Interviewer: The target is a PBS lyase HEAT domain repeat-containing protein from Planctomycetaceae.

Target sequence: MTIEQLSTLLRLLANPTTPHTSLEMWDRISAFGWDDCVPVLIRELETGESDVKRLVMGVLWQEVEHLGPERVQPFVTFILPLLGDSDRLVRMAAIQAVRDLHLQESITLLRRIVCEDDRPLAAEALVALMELDSDLLDDLVEAARARTDR

Starting minibinder: SILDFFRKEILKKFYEFIKELVEKNPDMPFSELIKKIVDMFKILQEFLPELEELEEKGQPISKFEEVRDKLVEELKERL

Here is the predicted structure of the unmutated complex.
């Protein structure tokens, strides 16, 4: 696999996105050389199609699960904006990613989702916040009461 | 580890129950939905020390399963 072929392969495998797909892609990237693939993975988080963004976050989870939490550091600033992506499936995947990758930097953005996003996403963001910082519970209840749509 | 396996399984069940709670209550005010979710999370937090104690004491897998099943039943009662 060449670096130029990686983006094409991500597009081919991103639909459907499943745990098996992210593990298969992670295996290929690991065999090629993770560090050499990082720039392409970052580019897809910035400008890739929605299905590809979701797959890349799954691949990152696989890397962290197998090799440890430090492996996420190059990607943090590219994951956080996905919490505000126009595609709700990307926002949902990003909420799950910041939860599972333990990204403390996401707390302010997650609080905004609890207050302003669709009910399924707001609930997912609430769960993520409670796992990231359980001391926020009373503040979260007060913020939720301020929602204009409920 | 046995503890890590059961933590992951319990969290997966917890996320499934939260999704079900949201889907089954479309007319519930979100402030009330949040209170229910917080209550379910507090229940989850009460069971984690039990699992940790089981691993510290080297208890058999069947004890972990008993704690998991008790927690799952408690969460179902909140749906």
């Amino acid at each position: 696999m060449t670096i130029e072929q990686l983006s094409t392969l991500l597009r081919l495998l991103a639909n459907p996105t499943t745990p098996h797909t992210s593990l298969e892609m992670w295996d290929r990237i690991s065999a090629f050389g993770w560090d050499d693939c990082v720039p392409v993975l970052i580019r897809e988080l910035e400008t890739g199609e929605s299905d590809v963004k979701r797959l890349v976050m799954g691949v990152l989870w696989q890397e962290v699960e197998h090799l440890g939490p430090e492996r996420v550091q190059p990607f943090v600033t590219f994951i956080l904006p996905l919490l505000g992506d126009s595609d709700r499936l990307v926002r949902m995947a990003a909420i799950q990613a910041v939860r599972d990758l333990h990204l403390q930097e996401s707390i302010t953005l997650l609080r905004r989702i609890v207050c302003e996003d669709d009910r399924p996403l707001a609930a997912e963001a609430l769960v993520a916040l409670m796992e990231l910082d359980s001391d926020l519970l009373d503040d979260l209840v007060e913020a939720a009461r301020a929602r204009t749509d409920r | 580890s046995i503890l890590d396996f059961f933590r992951k399984e319990i969290l997966k069940k917890f996320y499934e129950f939260i999704k079900e709670l949201v889907e089954k209550n479309p007319d519930m005010p979100f402030s009330e939905l949040i209170k229910k979710i917080v209550d379910m999370f507090k229940i989850l937090q009460e069971f984690l020390p039990e699992l940790e104690e089981l691993e510290e004491k080297g208890q058999p897998i069947s004890k972990f399963e008993e704690v998991r099943d008790k927690l799952v039943e408690e969460l179902k009662e909140r749906l």

Designer: All the structures and binding effects we discuss are computed, and none is measured.

Interviewer: The first variant has Y to F at position 15, I to S at 37 and F to I at 41. It binds about as well as the starting design: true or false?

Designer: False; it is predicted to bind far worse. Originally the binder's Y15, in helix 1, hydrogen-bonds to the target's R99 and E131 and rests against V127. In helix 2, I37 meets the target's A123 and L126, and F41 covers M130 and E131. The replacements remove a hydroxyl and shrink hydrophobic side chains, but the variant has no reliable pose, so I can't apportion blame.

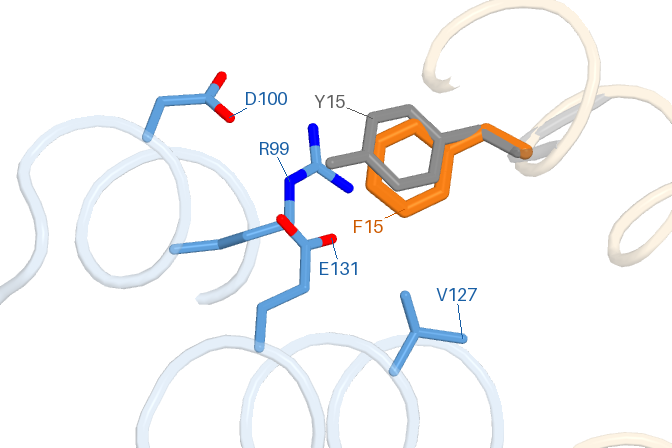
Y to F at position 15, overlaid on the earlier design's pose near R99, V127 and E131, with the old side chain gray, the new one orange and target residues blue. Dashes in these pictures mark polar contacts in a single prediction; the text goes by what most predictions agree on, which may be fewer bonds.

Interviewer: Are Y to K at position 15 and Q to W at 45 tolerated without loss of affinity?

Designer: No, predicted affinity falls sharply. Lysine gives up the ring and hydroxyl of Y15, while tryptophan adds bulk where Q45, in helix 2, only grazes the target's S134. Either could matter; the modelled placement is too uncertain to show new contacts.

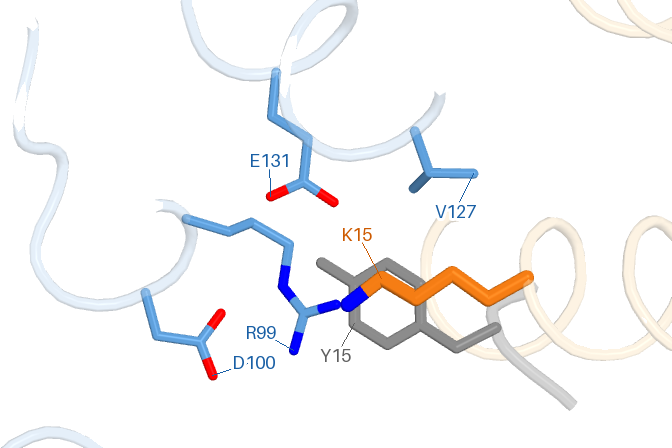
Y to K at position 15, with the target's R99, D100, V127 and E131.

Interviewer: Would F to M at position 14 and V to I at 22 change binding?

Designer: Yes, it is predicted to be much weaker. In helix 1, F14 lies against the target's V127, whereas methionine finds no lasting contact. Position 22 stays peripheral. The binder also loses K8's salt bridge to E65, I18's contact with V127 and I37's with A123, which suggests a wider loosening.

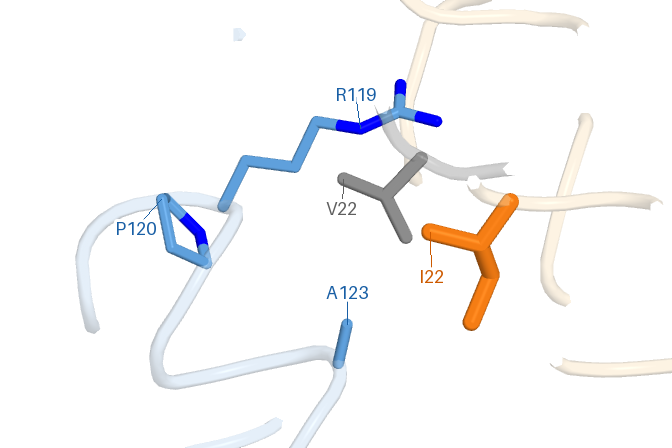
V to I at position 22, with the target's R119, P120 and A123.

Interviewer: After Y to H at position 15, F to V at 30 and Q to S at 45, how well does it bind?

Designer: Much less well, the prediction says. Histidine still touches the target's R99 and hydrogen-bonds to E131, but loses the bond to R99 and the contact with V127. In helix 2, F30 lies against the target's A122 and R147; valine keeps R147 but trades A122 for R119. S45 makes no lasting contact, and F41 slips off E131. The smaller side chains may fill this surface less well.

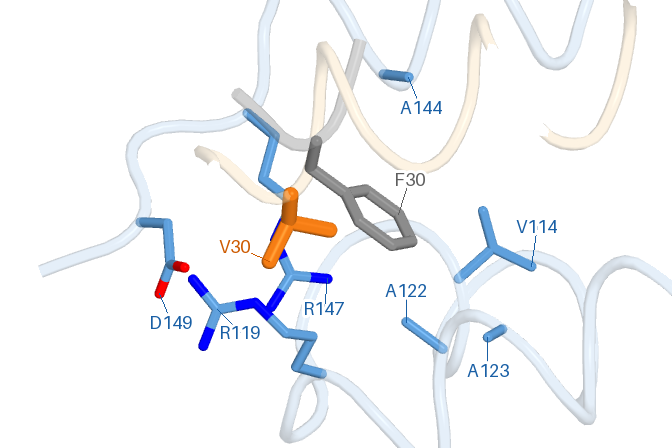
F to V at position 30, with the target's R119, A122 and R147.

Interviewer: Do V to W at position 22, P to L at 29 and F to W at 41 cost us any binding?

Designer: Yes, a great deal of predicted binding. W22 now presses against the target's R119, P120 and A123, which valine only skims. Loop residue 29 shifts from brushing R119 to brushing the target's tail, and W41 keeps M130 but exchanges E131 for L137. Despite other new contacts, the binder's F14 leaves V127, Y15 no longer lies against R99, and I37 leaves A123. The bulk may be displacing a better fit.

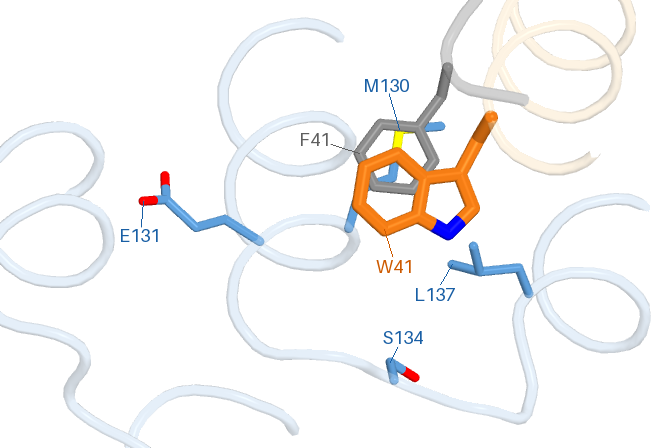
F to W at position 41, with the target's M130, E131 and L137.

Interviewer: Tell me what F to Y at position 30 and F to M at 41 do to affinity.

Designer: They lower it greatly in the model. Y30 keeps the target's A122 and R147, adds A144, and hydrogen-bonds to R147 and the backbone of V114. M41 retains M130 but loses E131, while the binder's V38 gains M130. These contacts don't readily explain so large a drop. Losing the ring at 41, or having to strip water from the new hydroxyl, might contribute.

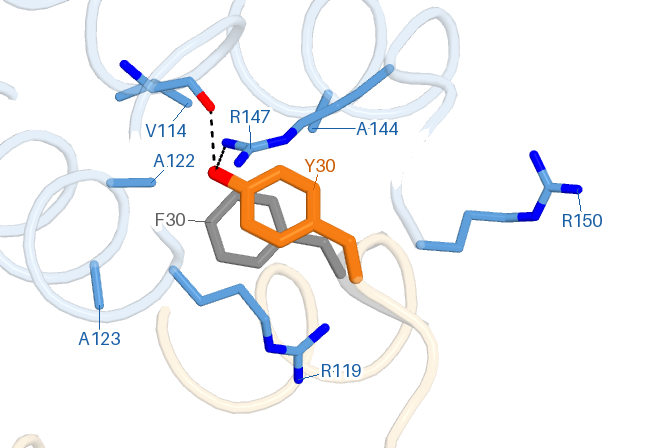
F to Y at position 30, with the target's V114, A122, A144 and R147.

Interviewer: With K to R at position 19 and S to E at 31, binding stays about equal: true or false?

Designer: False; the variant is predicted to bind better and becomes the running best. Neither original residue holds a contact. Now E31, in helix 2, lies along the target's R145 and forms a salt bridge with it, while R19, in helix 1, lightly touches Q96 and E124. Pairing with R145 is a plausible cause, especially as the binder's positive K35 sits near it, but the replacements aren't tested separately.

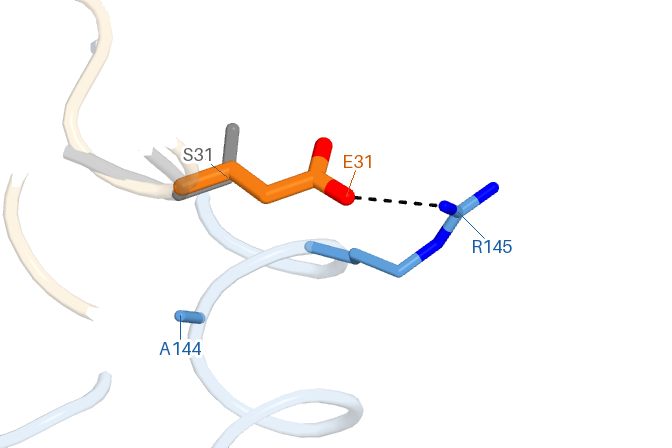
S to E at position 31, with the target's A144 and R145.

Interviewer: Building on that, are K to R at position 8 and V to I at 38 tolerated?

Designer: Yes, with predicted affinity about unchanged. In helix 1, arginine preserves lysine's salt bridge to the target's E65. In helix 2, isoleucine meets the target's L137 just as valine does, though the binder's I34 loses V141. Both replacements conserve the chemistry, and the running best stays.

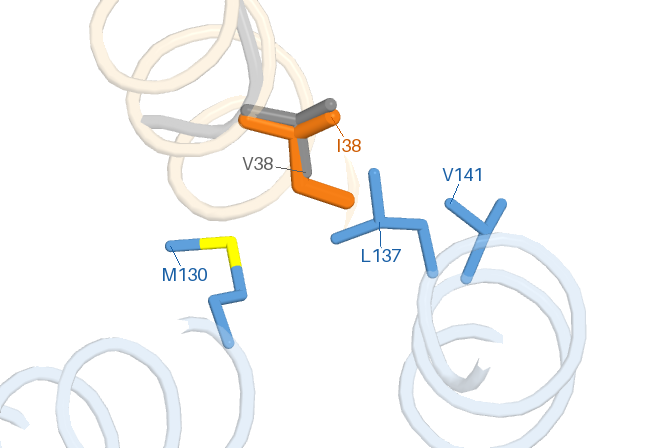
V to I at position 38, with the target's M130, L137 and V141.

Interviewer: Would F to A at position 14 and P to Q at 26 make any difference?

Designer: Yes, the variant is expected to bind far more weakly. Alanine removes the ring that meets the target's V127. Glutamine replaces a loop proline that hardly reaches R119 but may stiffen the turn. No trustworthy pose emerges, so both explanations remain inferences.

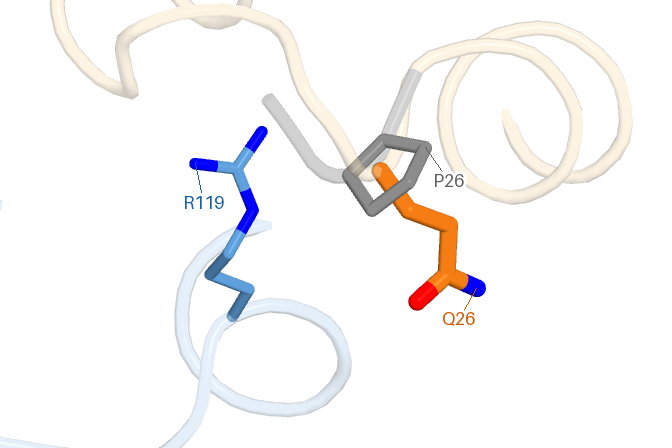
P to Q at position 26, with the target's R119.

Interviewer: After D to I at position 4, R to K at 7 and R to F at 78, how well does it bind?

Designer: About as well as before, by prediction. Positions 4 and 7 in helix 1 and 78 in helix 3 have no persistent contact with the target before or after, which probably explains their tolerance. We keep the running best.

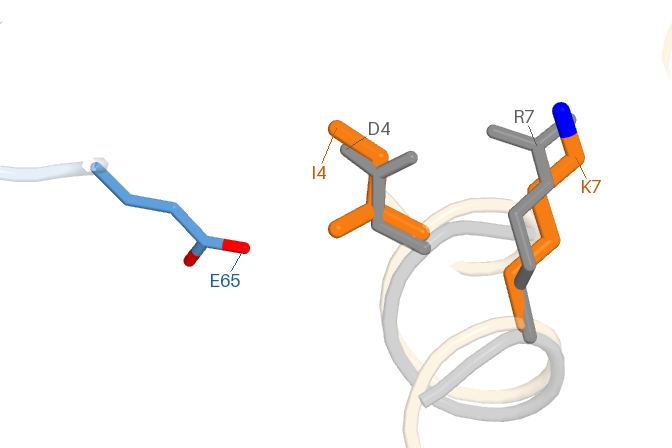
D to I at position 4 and R to K at 7, with the target's E65.

Interviewer: Do F to L at position 14 and I to F at 18 cost anything?

Designer: Yes, the predicted loss is large. The binder's F14 and I18 both rest on the target's V127. Moving the ring a helical turn along keeps the patch hydrophobic but changes its shape. The model can't place this variant with confidence, so a shape mismatch is only my inference.

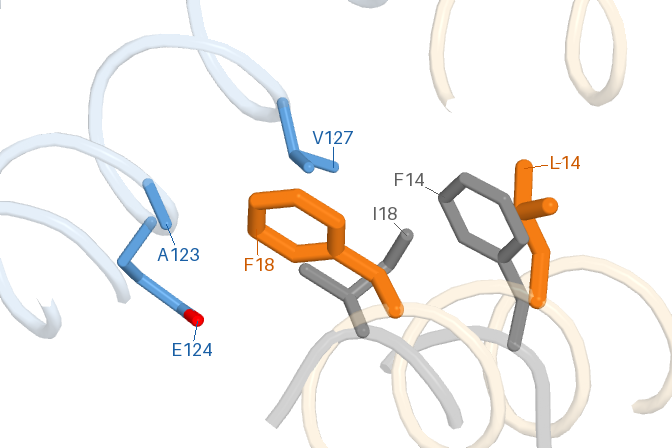
F to L at position 14 and I to F at 18, with the target's A123, E124 and V127.

Interviewer: Tell me what L to K at position 11, E to D at 32 and I to A at 34 do to affinity.

Designer: They raise predicted affinity, giving a new running best. In helix 1, L11 only skims the target's E131, whereas lysine forms a salt bridge with it. Position 32 stays out of contact. In helix 2, I34 sits against the target's L126, V141 and A144, while alanine just brushes L126 and A144. Its neighbors adjust: F30 gains A123 and leaves R119, K35 gains V141, and V38 gains M130. The charge pair may help, and the smaller residue may let the helix settle, but neither is isolated.

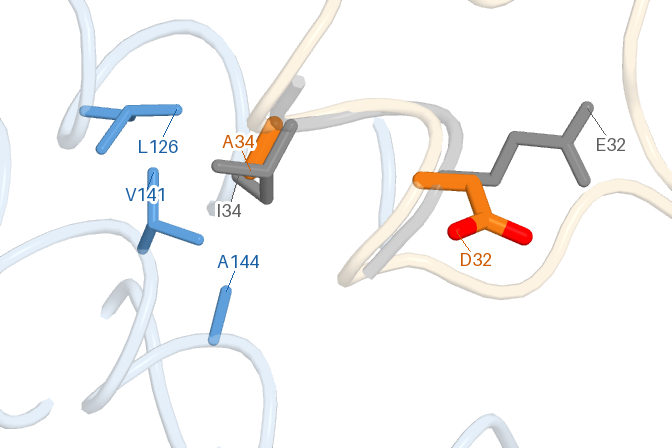
I to A at position 34 and E to D at 32, with the target's L126, V141 and A144.

Interviewer: On this new background, K to R at position 8 and V to I at 38 leave binding about equal: true or false?

Designer: True, as predicted here. R8 keeps the salt bridge to the target's E65, and I38 touches M130 and L137 as valine does. The extra carbon brings no evident benefit, so neither replacement is carried forward.

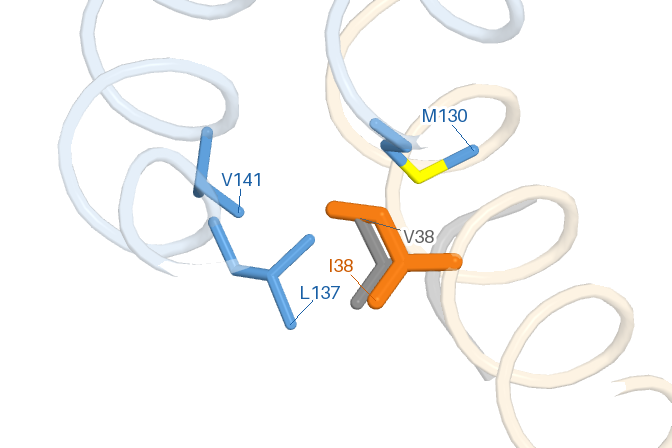
V to I at position 38, with the target's M130, L137 and V141.

Interviewer: Are Y to N at position 15, L to A at 33 and I to L at 37 tolerated without loss?

Designer: No, predicted affinity drops. Asparagine keeps a hydrogen bond to the target's R99 but loses the one to E131, along with the ring's contacts. The binder's K11 switches from E131 to D100, close to the like-charged R99. In helix 2, A33 loses a faint touch on R119, which V22 now contacts, and L37 retains A123 and L126. I suspect the disruption around E131.

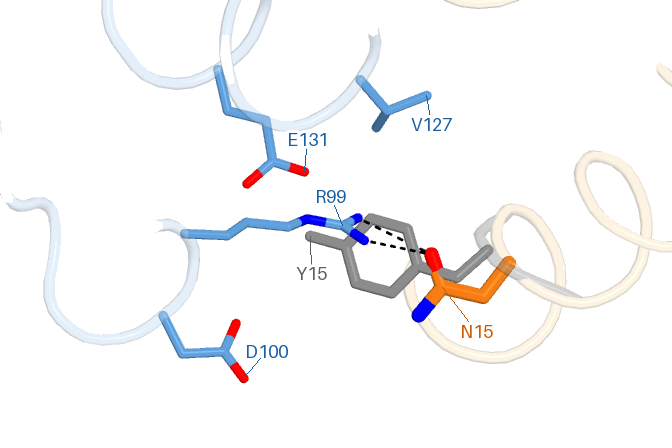
Y to N at position 15, with the target's R99, D100, V127 and E131.

Interviewer: Would I to V at position 37 and F to E at 41 alter binding?

Designer: Yes, it is modelled as weaker. Valine keeps the target's L126 but no longer reaches A123. F41 spans M130, E131 and L137, whereas glutamate keeps only M130 and brings a negative charge near E131. Lost hydrophobic contact and repulsion are both plausible causes.

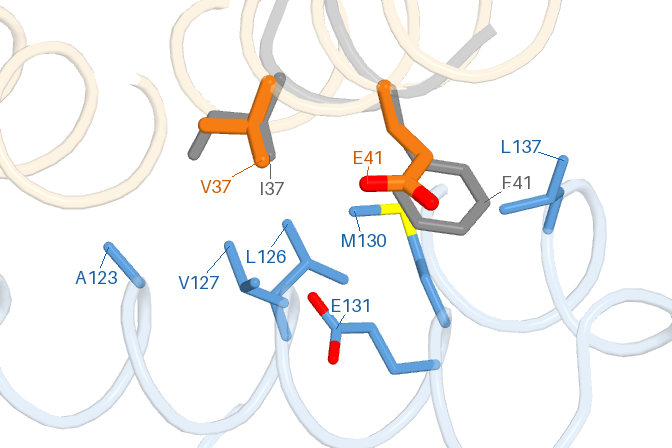
I to V at position 37 and F to E at 41, with the target's A123, L126, M130, E131 and L137.

Interviewer: After K to R at position 8 and I to V at 18, how well does it bind?

Designer: Probably about as well as before, going by the prediction. R8 again pairs with the target's E65, and the smaller V18 still reaches V127, although the binder's I37 loses A123. The running best stands.

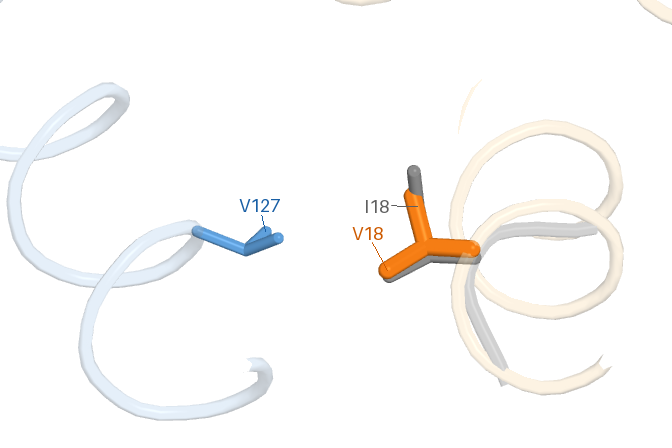
I to V at position 18, with the target's V127.

Interviewer: Which design comes out best overall?

Designer: The one carrying L to K at position 11, K to R at 19, S to E at 31, E to D at 32 and I to A at 34. It is predicted to bind better than the start, with a confidently modelled interface.

Final sequence: SILDFFRKEIKKKFYEFIRELVEKNPDMPFEDLAKKIVDMFKILQEFLPELEELEEKGQPISKFEEVRDKLVEELKERL

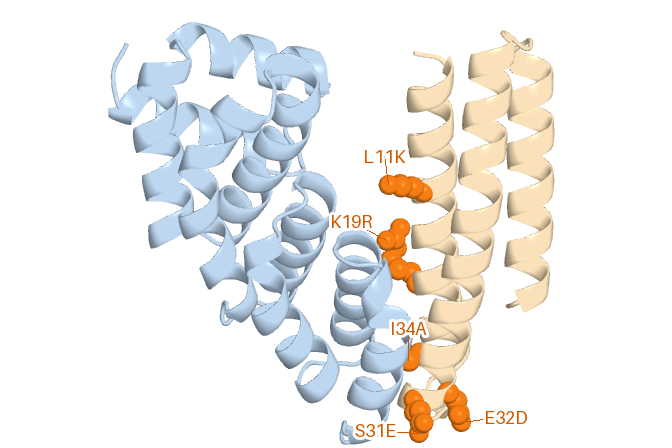
The final complex, with the target pale blue, the binder pale orange and side chains that differ from the start as orange spheres.

Interviewer: What does this target want from a binder?

Designer: The predictions favor a closely fitted hydrophobic center. The binder's F14 and a branched residue at 18, isoleucine or valine, meet the target's V127. F30 lies across A122, A123, A144 and R147; I37 meets A123 and L126; and valine or isoleucine at 38 joins F41 on M130 and L137. Alanine suffices at 34. Y15 supplies both a ring and hydrogen bonds to R99 and E131, while the backbone of loop residues 25 and 28 bonds to R119.

Around that center, they favor complementary charges: lysine or arginine at 8 for the target's E65, K11 for E131, E31 for R145, and R19, which forms a salt bridge with E124 in the final model.

They argue against replacing F14, Y15, F30 or F41, even with similar residues, or putting an acid beside E131. Every variant doing so is predicted to bind worse, though each carries other replacements too, so no single position's share is established.